The target is an SRPBCC family protein from Alphaproteobacteria.

Target sequence: MTDQYAHICSTRVRCPVENIEEFLTSPQKLNQWAVGMGATVMREDGLIEGHSEATGKPIFARIDLDPVHHTIYYHLGDAPECLVPRIVIQIKSEDIVESGDGTNVISMTAWRQDTMTDERWNQLKTLHEKEIKEVRRLIVESQGY

Starting minibinder sequence: GMSEELKKAVRRFLRYAAGFAEVNKKLREIVEEIKKAKTKEELIEPINKLREVLSDYWYNYLMRKVEES

Predicted structure:
């Protein structure tokens, strides 16, 4: 909302960082919260293939986790050789955010491509706001909190 | 043997890899080698193999933990 070039949304969840990472990096759980991808299948080369619900065309994804910095890169593209790290999720632990009760913060950052119309950019921001809420809801349900 | 910190790092990796290993046969073989390792020395070869199937984040993290053990 404050910037036309990048968008950050965030949520708080009382859940161990390792459990958050496991949920967010699970290829089998990706389409539960990444609502624009439709049904997904894993390829033997480690890529995930989904389809744009708007166009029906393939979307390819690769999920990388940096376990040192608790950072998850979602590389996306319309072909396996054209993946870019379009979405980054970072987890900030309770000791960094000083929650004191096991609460961690999940942030999702996306960057606008120069070719996006204002309408597509606003749709993307709205989608990510929905996705971060769904991520929190699903994590809470899985942990029994 | 393995230090507790190395065991913890291996457990984190195995939790991450489990879903990917369901279809990625090369990764699944490496995962099974890692599961069978009883010493840090036995982890070195399968960790090196991770570079063939994953970005270097897990290779770097696990090798650092091996070296620190």
């Amino acid at each position: 909302m404050t910037d036309q070039y990048a968008h950050i949304c965030s949520t708080r969840v009382r859940c161990p960082v390792e459990n958050i990472e496991e949920f967010l990096t699970s290829p089998q759980k990706l389409n539960q919260w990444a609502v624009g991808m439709g049904a997904t299948v894993m390829r033997e080369d480690g890529l995930i293939e989904g389809h744009s619900e708007a166009t029906g065309k393939p979307i390819f994804a690769r999920i990388d986790l940096d376990p040192v910095h608790h950072t998850i890169y979602y590389h996306l593209g319309d072909a396996p050789e054209c993946l870019v790290p379009r979405i980054v999720i970072q987890i900030k632990s309770e000791d960094i955010v000083e929650s004191g009760d096991g609460t961690n913060v999940i942030s999702m950052t996306a960057w606008r491509q120069d070719t996006m119309t204002d309408e597509r950019w606003n749709q993307l921001k709205t989608l990510h706001e929905k996705e971060i809420k769904e991520v929190r809801r699903l994590i809470v349900e899985s942990q029994g909190y | 043997g393995m230090s507790e910190e190395l065991k913890k790092a291996v457990r984190r990796f195995l939790r991450y890899a489990a879903g990917f290993a369901e279809v990625n046969k090369k990764l699944r073989e490496i995962v099974e080698e890692i599961k069978k390792a009883k010493t840090k020395e036995e982890l070195i070869e399968p960790i090196n193999k991770l570079r063939e199937v994953l970005s270097d984040y897990w290779y770097n993290y696990l090798m650092r933990k091996v070296e620190e053990s």

All structures and effects described here are model predictions, and none has been tested experimentally.

## Mutant 1: F20Y

Introduced into the binder, F20Y improves predicted affinity. Phe20, in the binder's first helix, packs against target Pro27 and Met42. Tyrosine keeps that packing and adds a hydrogen bond to the backbone of target Thr25, a plausible source of the gain. Binder Arg12 also picks up a salt bridge to target Glu18. This mutant becomes the parent.

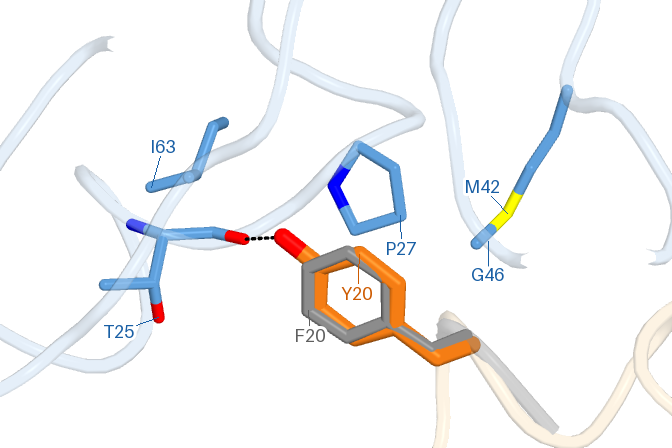
F20Y near target Thr25, Pro27 and Met42, with the old side chain gray, the new one orange and target residues blue. These views use one predicted model apiece and draw its polar contacts as dashes; a bond that most other predictions lack is treated as absent in the text.

## Mutant 2: Y57S

Carrying Y57S, the binder is predicted to bind less well than the parent. Tyr57, in helix 4, lies against target Asp64, Leu65, Asp66 and Tyr73, a surface that serine seems too small to cover. Binder Ser55 also loses its hydrogen bond to target Asp64, while Arg12 gains one to target His70. Tyr57 stays.

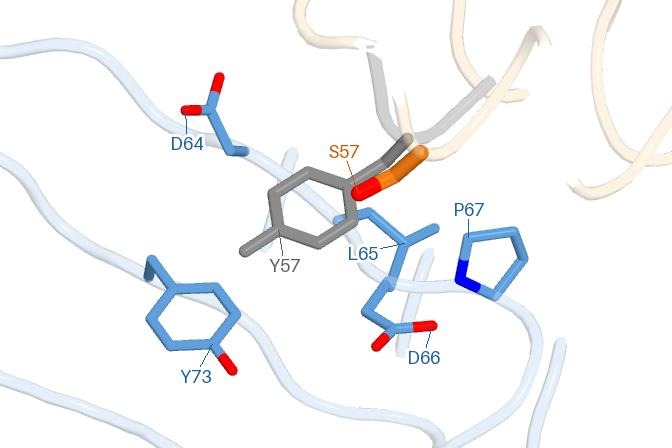
Y57S beside target Asp64, Leu65, Asp66 and Tyr73.

## Mutant 3: V23A

V23A is a roughly neutral change for predicted binding. Alanine packs on target Met42 as valine does, suggesting that a small side chain suffices here. Binder Glu22 loses its hydrogen bond to target Gln28 at little apparent cost. The parent is unchanged.

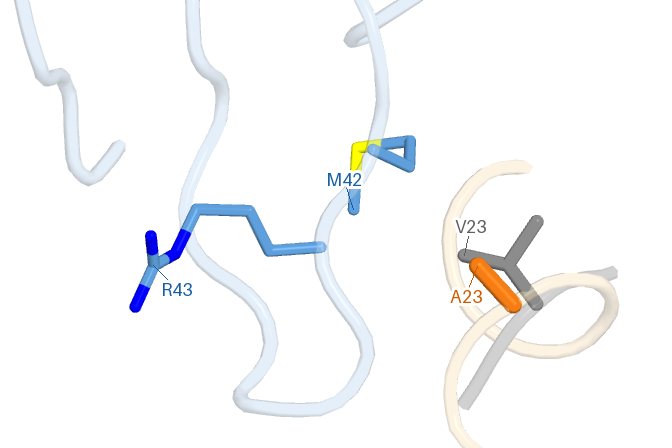
V23A beside target Met42 and Arg43.

## Mutant 4: R15I/Y20F/E22K

The R15I/Y20F/E22K mutant shows greatly reduced predicted binding, and the model cannot place it reliably. In the parent, Arg15 forms salt bridges with target Glu18 and Glu22 and a hydrogen bond with Asn19, none of which an isoleucine side chain can make. The hydrogen bonds from binder Tyr20 and Glu22 are also at stake, so the blame cannot be assigned. None of the substitutions is kept.

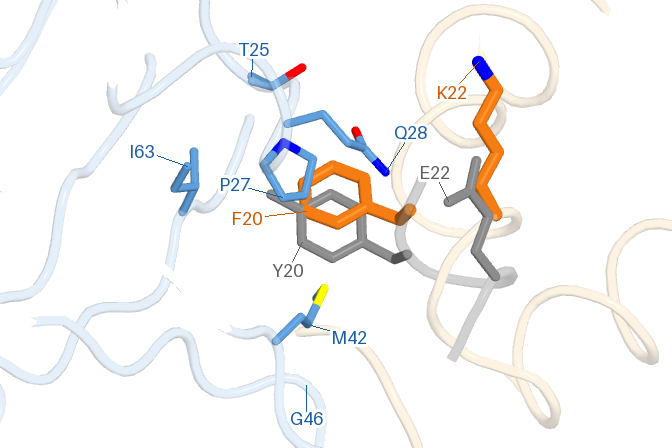
Y20F and E22K near target Thr25, Pro27, Gln28 and Met42.

## Mutant 5: R12N/R15Y/V23I

With R12N/R15Y/V23I, the prediction is much weaker binding, with no dependable bound structure. Binder Arg12 and Arg15 both pair with the target's acidic patch of Glu18, Glu21 and Glu22. Losing both charges seems more disruptive than enlarging Val23 beside target Met42, though the effects are not separated. The parent stands.

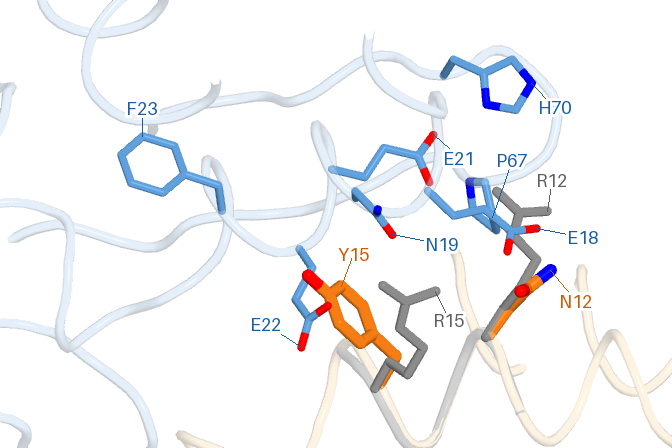
R12N and R15Y, laid onto the parent's pose, near target Glu18, Asn19, Glu21 and Glu22.

## Mutant 6: R12F

It would seem that R12F leaves predicted affinity far lower, and the binder's position becomes uncertain. Arg12 packs on target Glu18 and Pro67, forms salt bridges with Glu18 and Glu21, and hydrogen-bonds to the Pro67 backbone. Phenylalanine offers bulk but no polar group, which probably suits these carboxylates poorly. It is dropped.

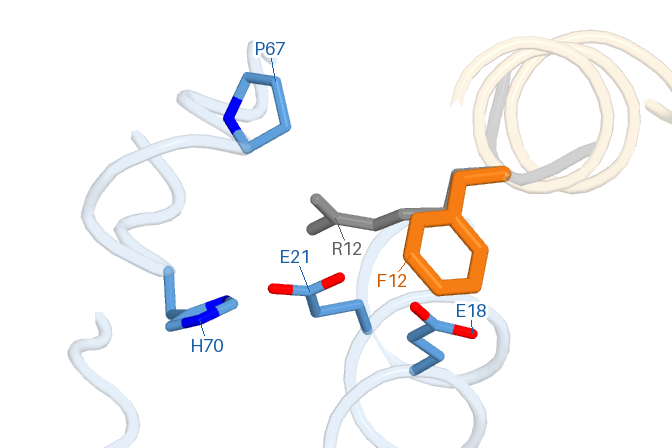
R12F, laid onto the parent's pose, near target Glu18, Glu21 and Pro67.

## Mutant 7: R12Y/N24D/N60E

Introduced together, R12Y/N24D/N60E give a higher predicted affinity. Tyr12 keeps the packing on target Glu18 and Pro67 and hydrogen-bonds to Glu21. Set against R12F, this suggests that the position needs a hydrogen-bond donor more than a charge.

In a binder loop, Asp24 packs on target Glu44, which Asn24 only grazes; position 60 makes no lasting contact either way. Binder Arg15 and Val23 gain packing on target Glu18 and Glu44, respectively. No single substitution can take the credit, and all three pass into the new parent.

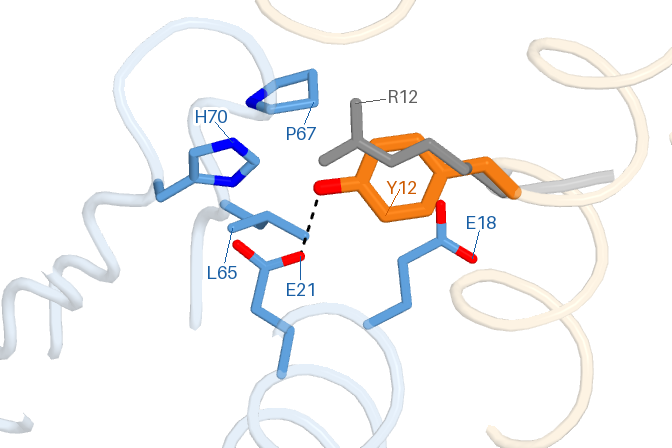
R12Y near target Glu18, Glu21 and Pro67.

## Mutant 8: Y57E

Carrying Y57E, the binder is severely impaired in predicted binding. Of the target residues under the tyrosine ring, glutamate packs only on Asp66, and binder Ser55 again loses its bond to target Asp64. A negative charge beside these aspartates probably compounds the lost packing. Tyr57 is retained.

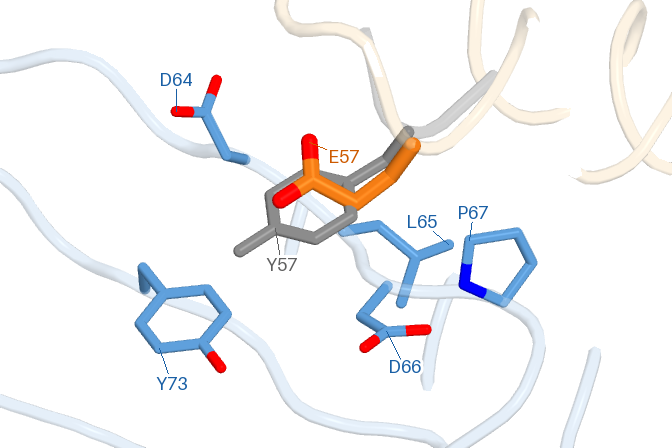
Y57E beside target Asp64, Leu65, Asp66 and Tyr73.

## Mutant 9: Y12R/E22P/Y57P

Y12R/E22P/Y57P is a major setback for predicted binding. Arg12 recovers its salt bridge to target Glu21 and its bond to the Pro67 backbone, so the prolines are likelier culprits. Binder Pro22 loses the bond to target Gln28, Pro57 packs only on target Asp66, and both may distort their helices. Contacts from binder Val23 to target Glu44 and from Ser55 to target Asp64 also disappear. The parent is kept.

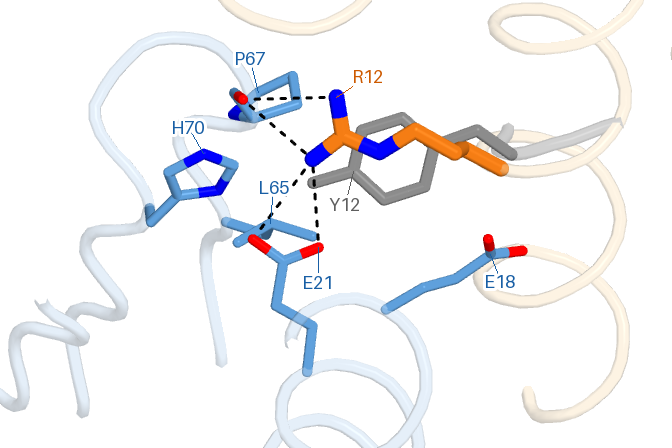
Y12R near target Glu18, Glu21 and Pro67.

## Mutant 10: R15D

The R15D mutant shows sharply reduced binding in the model. Binder Arg15 engages target Glu18, Asn19 and Glu22, whereas aspartate holds no stable contact. It is shorter and probably repelled by the glutamates. Arg15 stays.

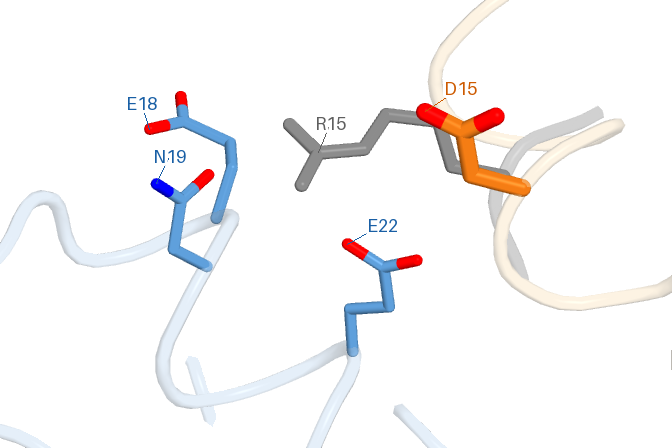
R15D facing target Glu18, Asn19 and Glu22.

## Mutant 11: Y61F

As for Y61F, it is expected to bind much worse. In helix 4, phenylalanine packs on target Pro67 and Val68 just as tyrosine does, so the local contacts do not explain the drop. Elsewhere, binder Gly19 and Glu22 lose their hydrogen bonds to target Gln28, and Arg15 stops packing on target Glu18, perhaps reflecting a shifted binder. Tyr61 is retained.

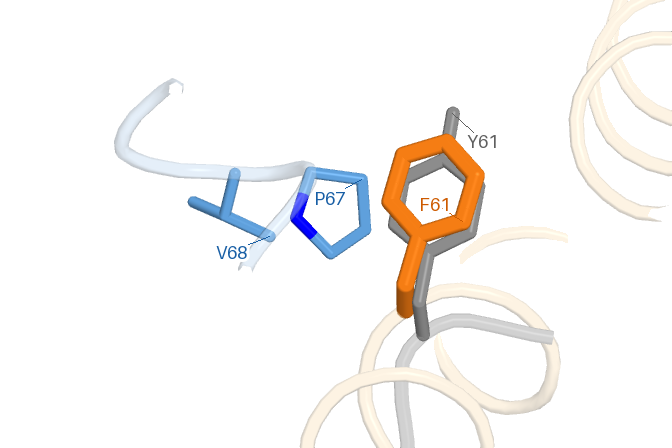
Y61F against target Pro67 and Val68.

## Mutant 12: R11N/Y20F/V23S

R11N/Y20F/V23S appears to leave predicted affinity about where it was. Binder position 11 has no persistent contact before or after. Phe20 packs on target Thr25 and Pro27 but loses the backbone hydrogen bond and Met42. Ser23 keeps target Met42 but not Glu44, and Tyr61 loses target Val68. The Tyr20 hydroxyl thus seems dispensable in this combination. The parent does not change.

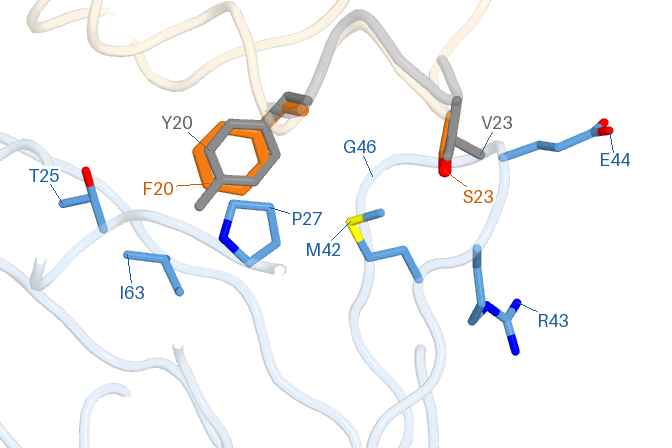
Y20F and V23S near target Thr25, Pro27, Met42 and Glu44.

## Mutant 13: V23H

Introduced into the binder, V23H largely conserves predicted affinity. Histidine packs on target Met42 and gives up valine's contact with Glu44. Together with the alanine and serine mutants, this points to a tolerant position. Val23 stays.

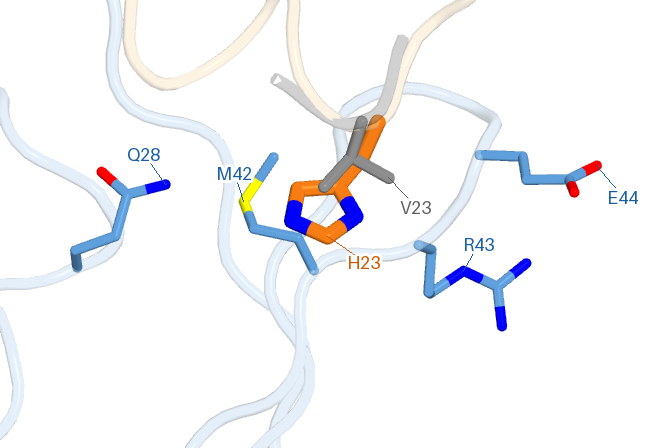
V23H near target Gln28, Met42 and Glu44.

## Mutant 14: K8M

Carrying K8M, the binder is predicted to be far weaker than the parent and has no reliable placement. Lys8, in the first helix, only brushes target Glu18, so direct contacts do not account for this. Its charge may attract the acidic patch from a distance. The substitution is dropped.

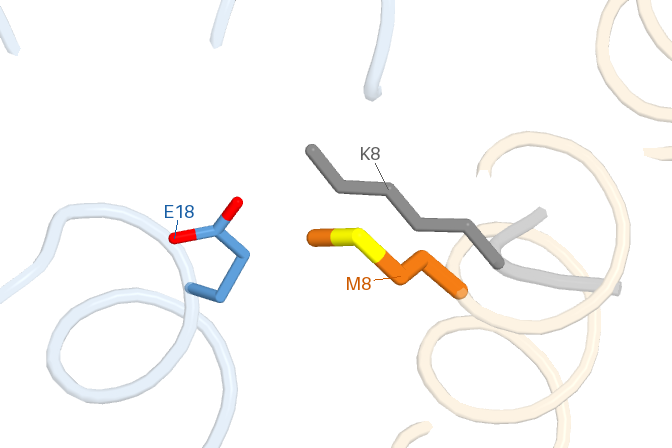
K8M near target Glu18.

## Mutant 15: Y12Q/E22D/Y61H

Y12Q/E22D/Y61H is a large setback for modelled binding. Gln12 merely grazes target Glu18, losing tyrosine's contacts with Glu21 and Pro67. Binder Asp22 no longer bonds to target Gln28, His61 keeps target Pro67 but not Val68, and Arg15 loses its salt bridge to target Glu18. Each smaller side chain may fall short, but their shares are unresolved. None is kept.

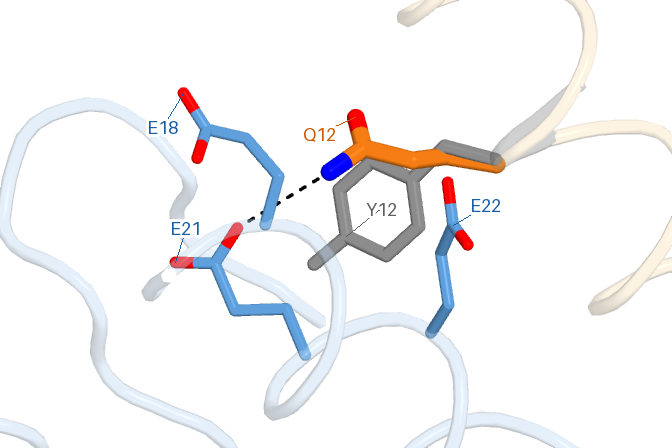
Y12Q near target Glu18, Glu21 and Glu22, with the parent laid onto the mutant's pose.

## Mutant 16: Y20I

The Y20I mutant shows much poorer predicted binding, with no trustworthy pose. Tyr20 packs on target Pro27 and Met42 and bonds to the Thr25 backbone. Since phenylalanine can serve here, the likely problem is replacing a flat ring with a shorter, branched side chain. Tyr20 stays.

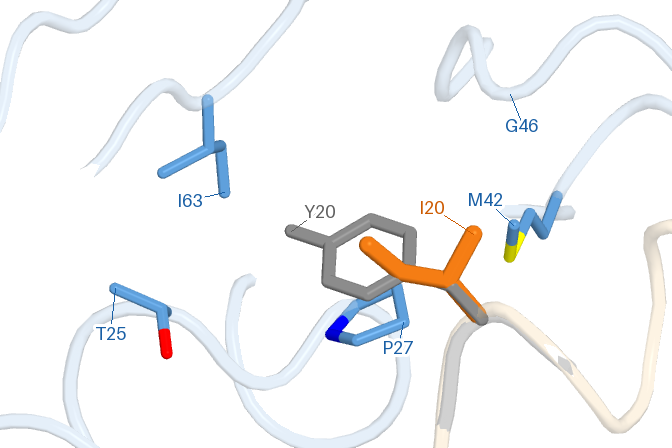
Y20I, laid onto the parent's pose, near target Thr25, Pro27 and Met42.

## Final design and target preferences

The best design is mutant 7, which carries R12Y/F20Y/N24D/N60E relative to the start. It is predicted to bind far better than the starting binder, with a confidently modelled interface.

Final sequence: GMSEELKKAVRYFLRYAAGYAEVDKKLREIVEEIKKAKTKEELIEPINKLREVLSDYWYEYLMRKVEES

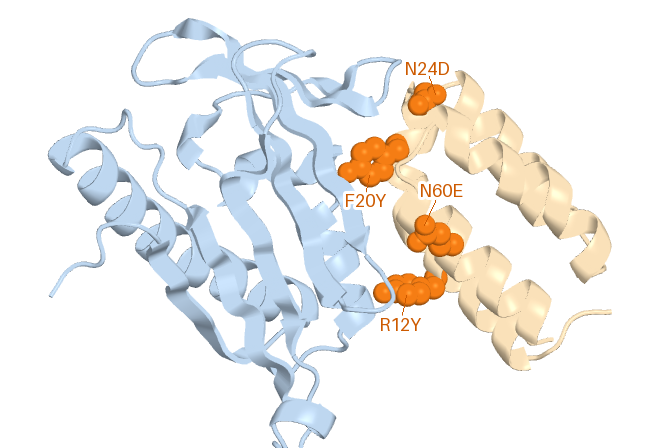
The final complex, with the target pale blue, the binder pale orange and side chains that differ from the start as orange spheres.

At the target's acidic patch, the predictions favor arginine at binder position 15, a long hydrogen-bond donor (tyrosine or arginine) at 12, and lysine at 8. Over target Pro27 and Met42, they favor an aromatic ring at 20, preferably tyrosine. In helix 4, they favor tyrosine at 57, across target Asp64 to Asp66, and at 61, against target Pro67 and Val68.

Binder Tyr16 and Trp58 pack on target Leu65, while Gly19 and Ser55 make hydrogen bonds, but none of these is varied. Binder Glu22 bonds to target Gln28 and is changed only in combinations. Position 23 accepts small or polar side chains.

The predictions argue against acidic residues at 15 or 57, a small residue at 57, isoleucine at 20, methionine at 8, phenylalanine at 12 or 61, and probably proline within the contacting helices.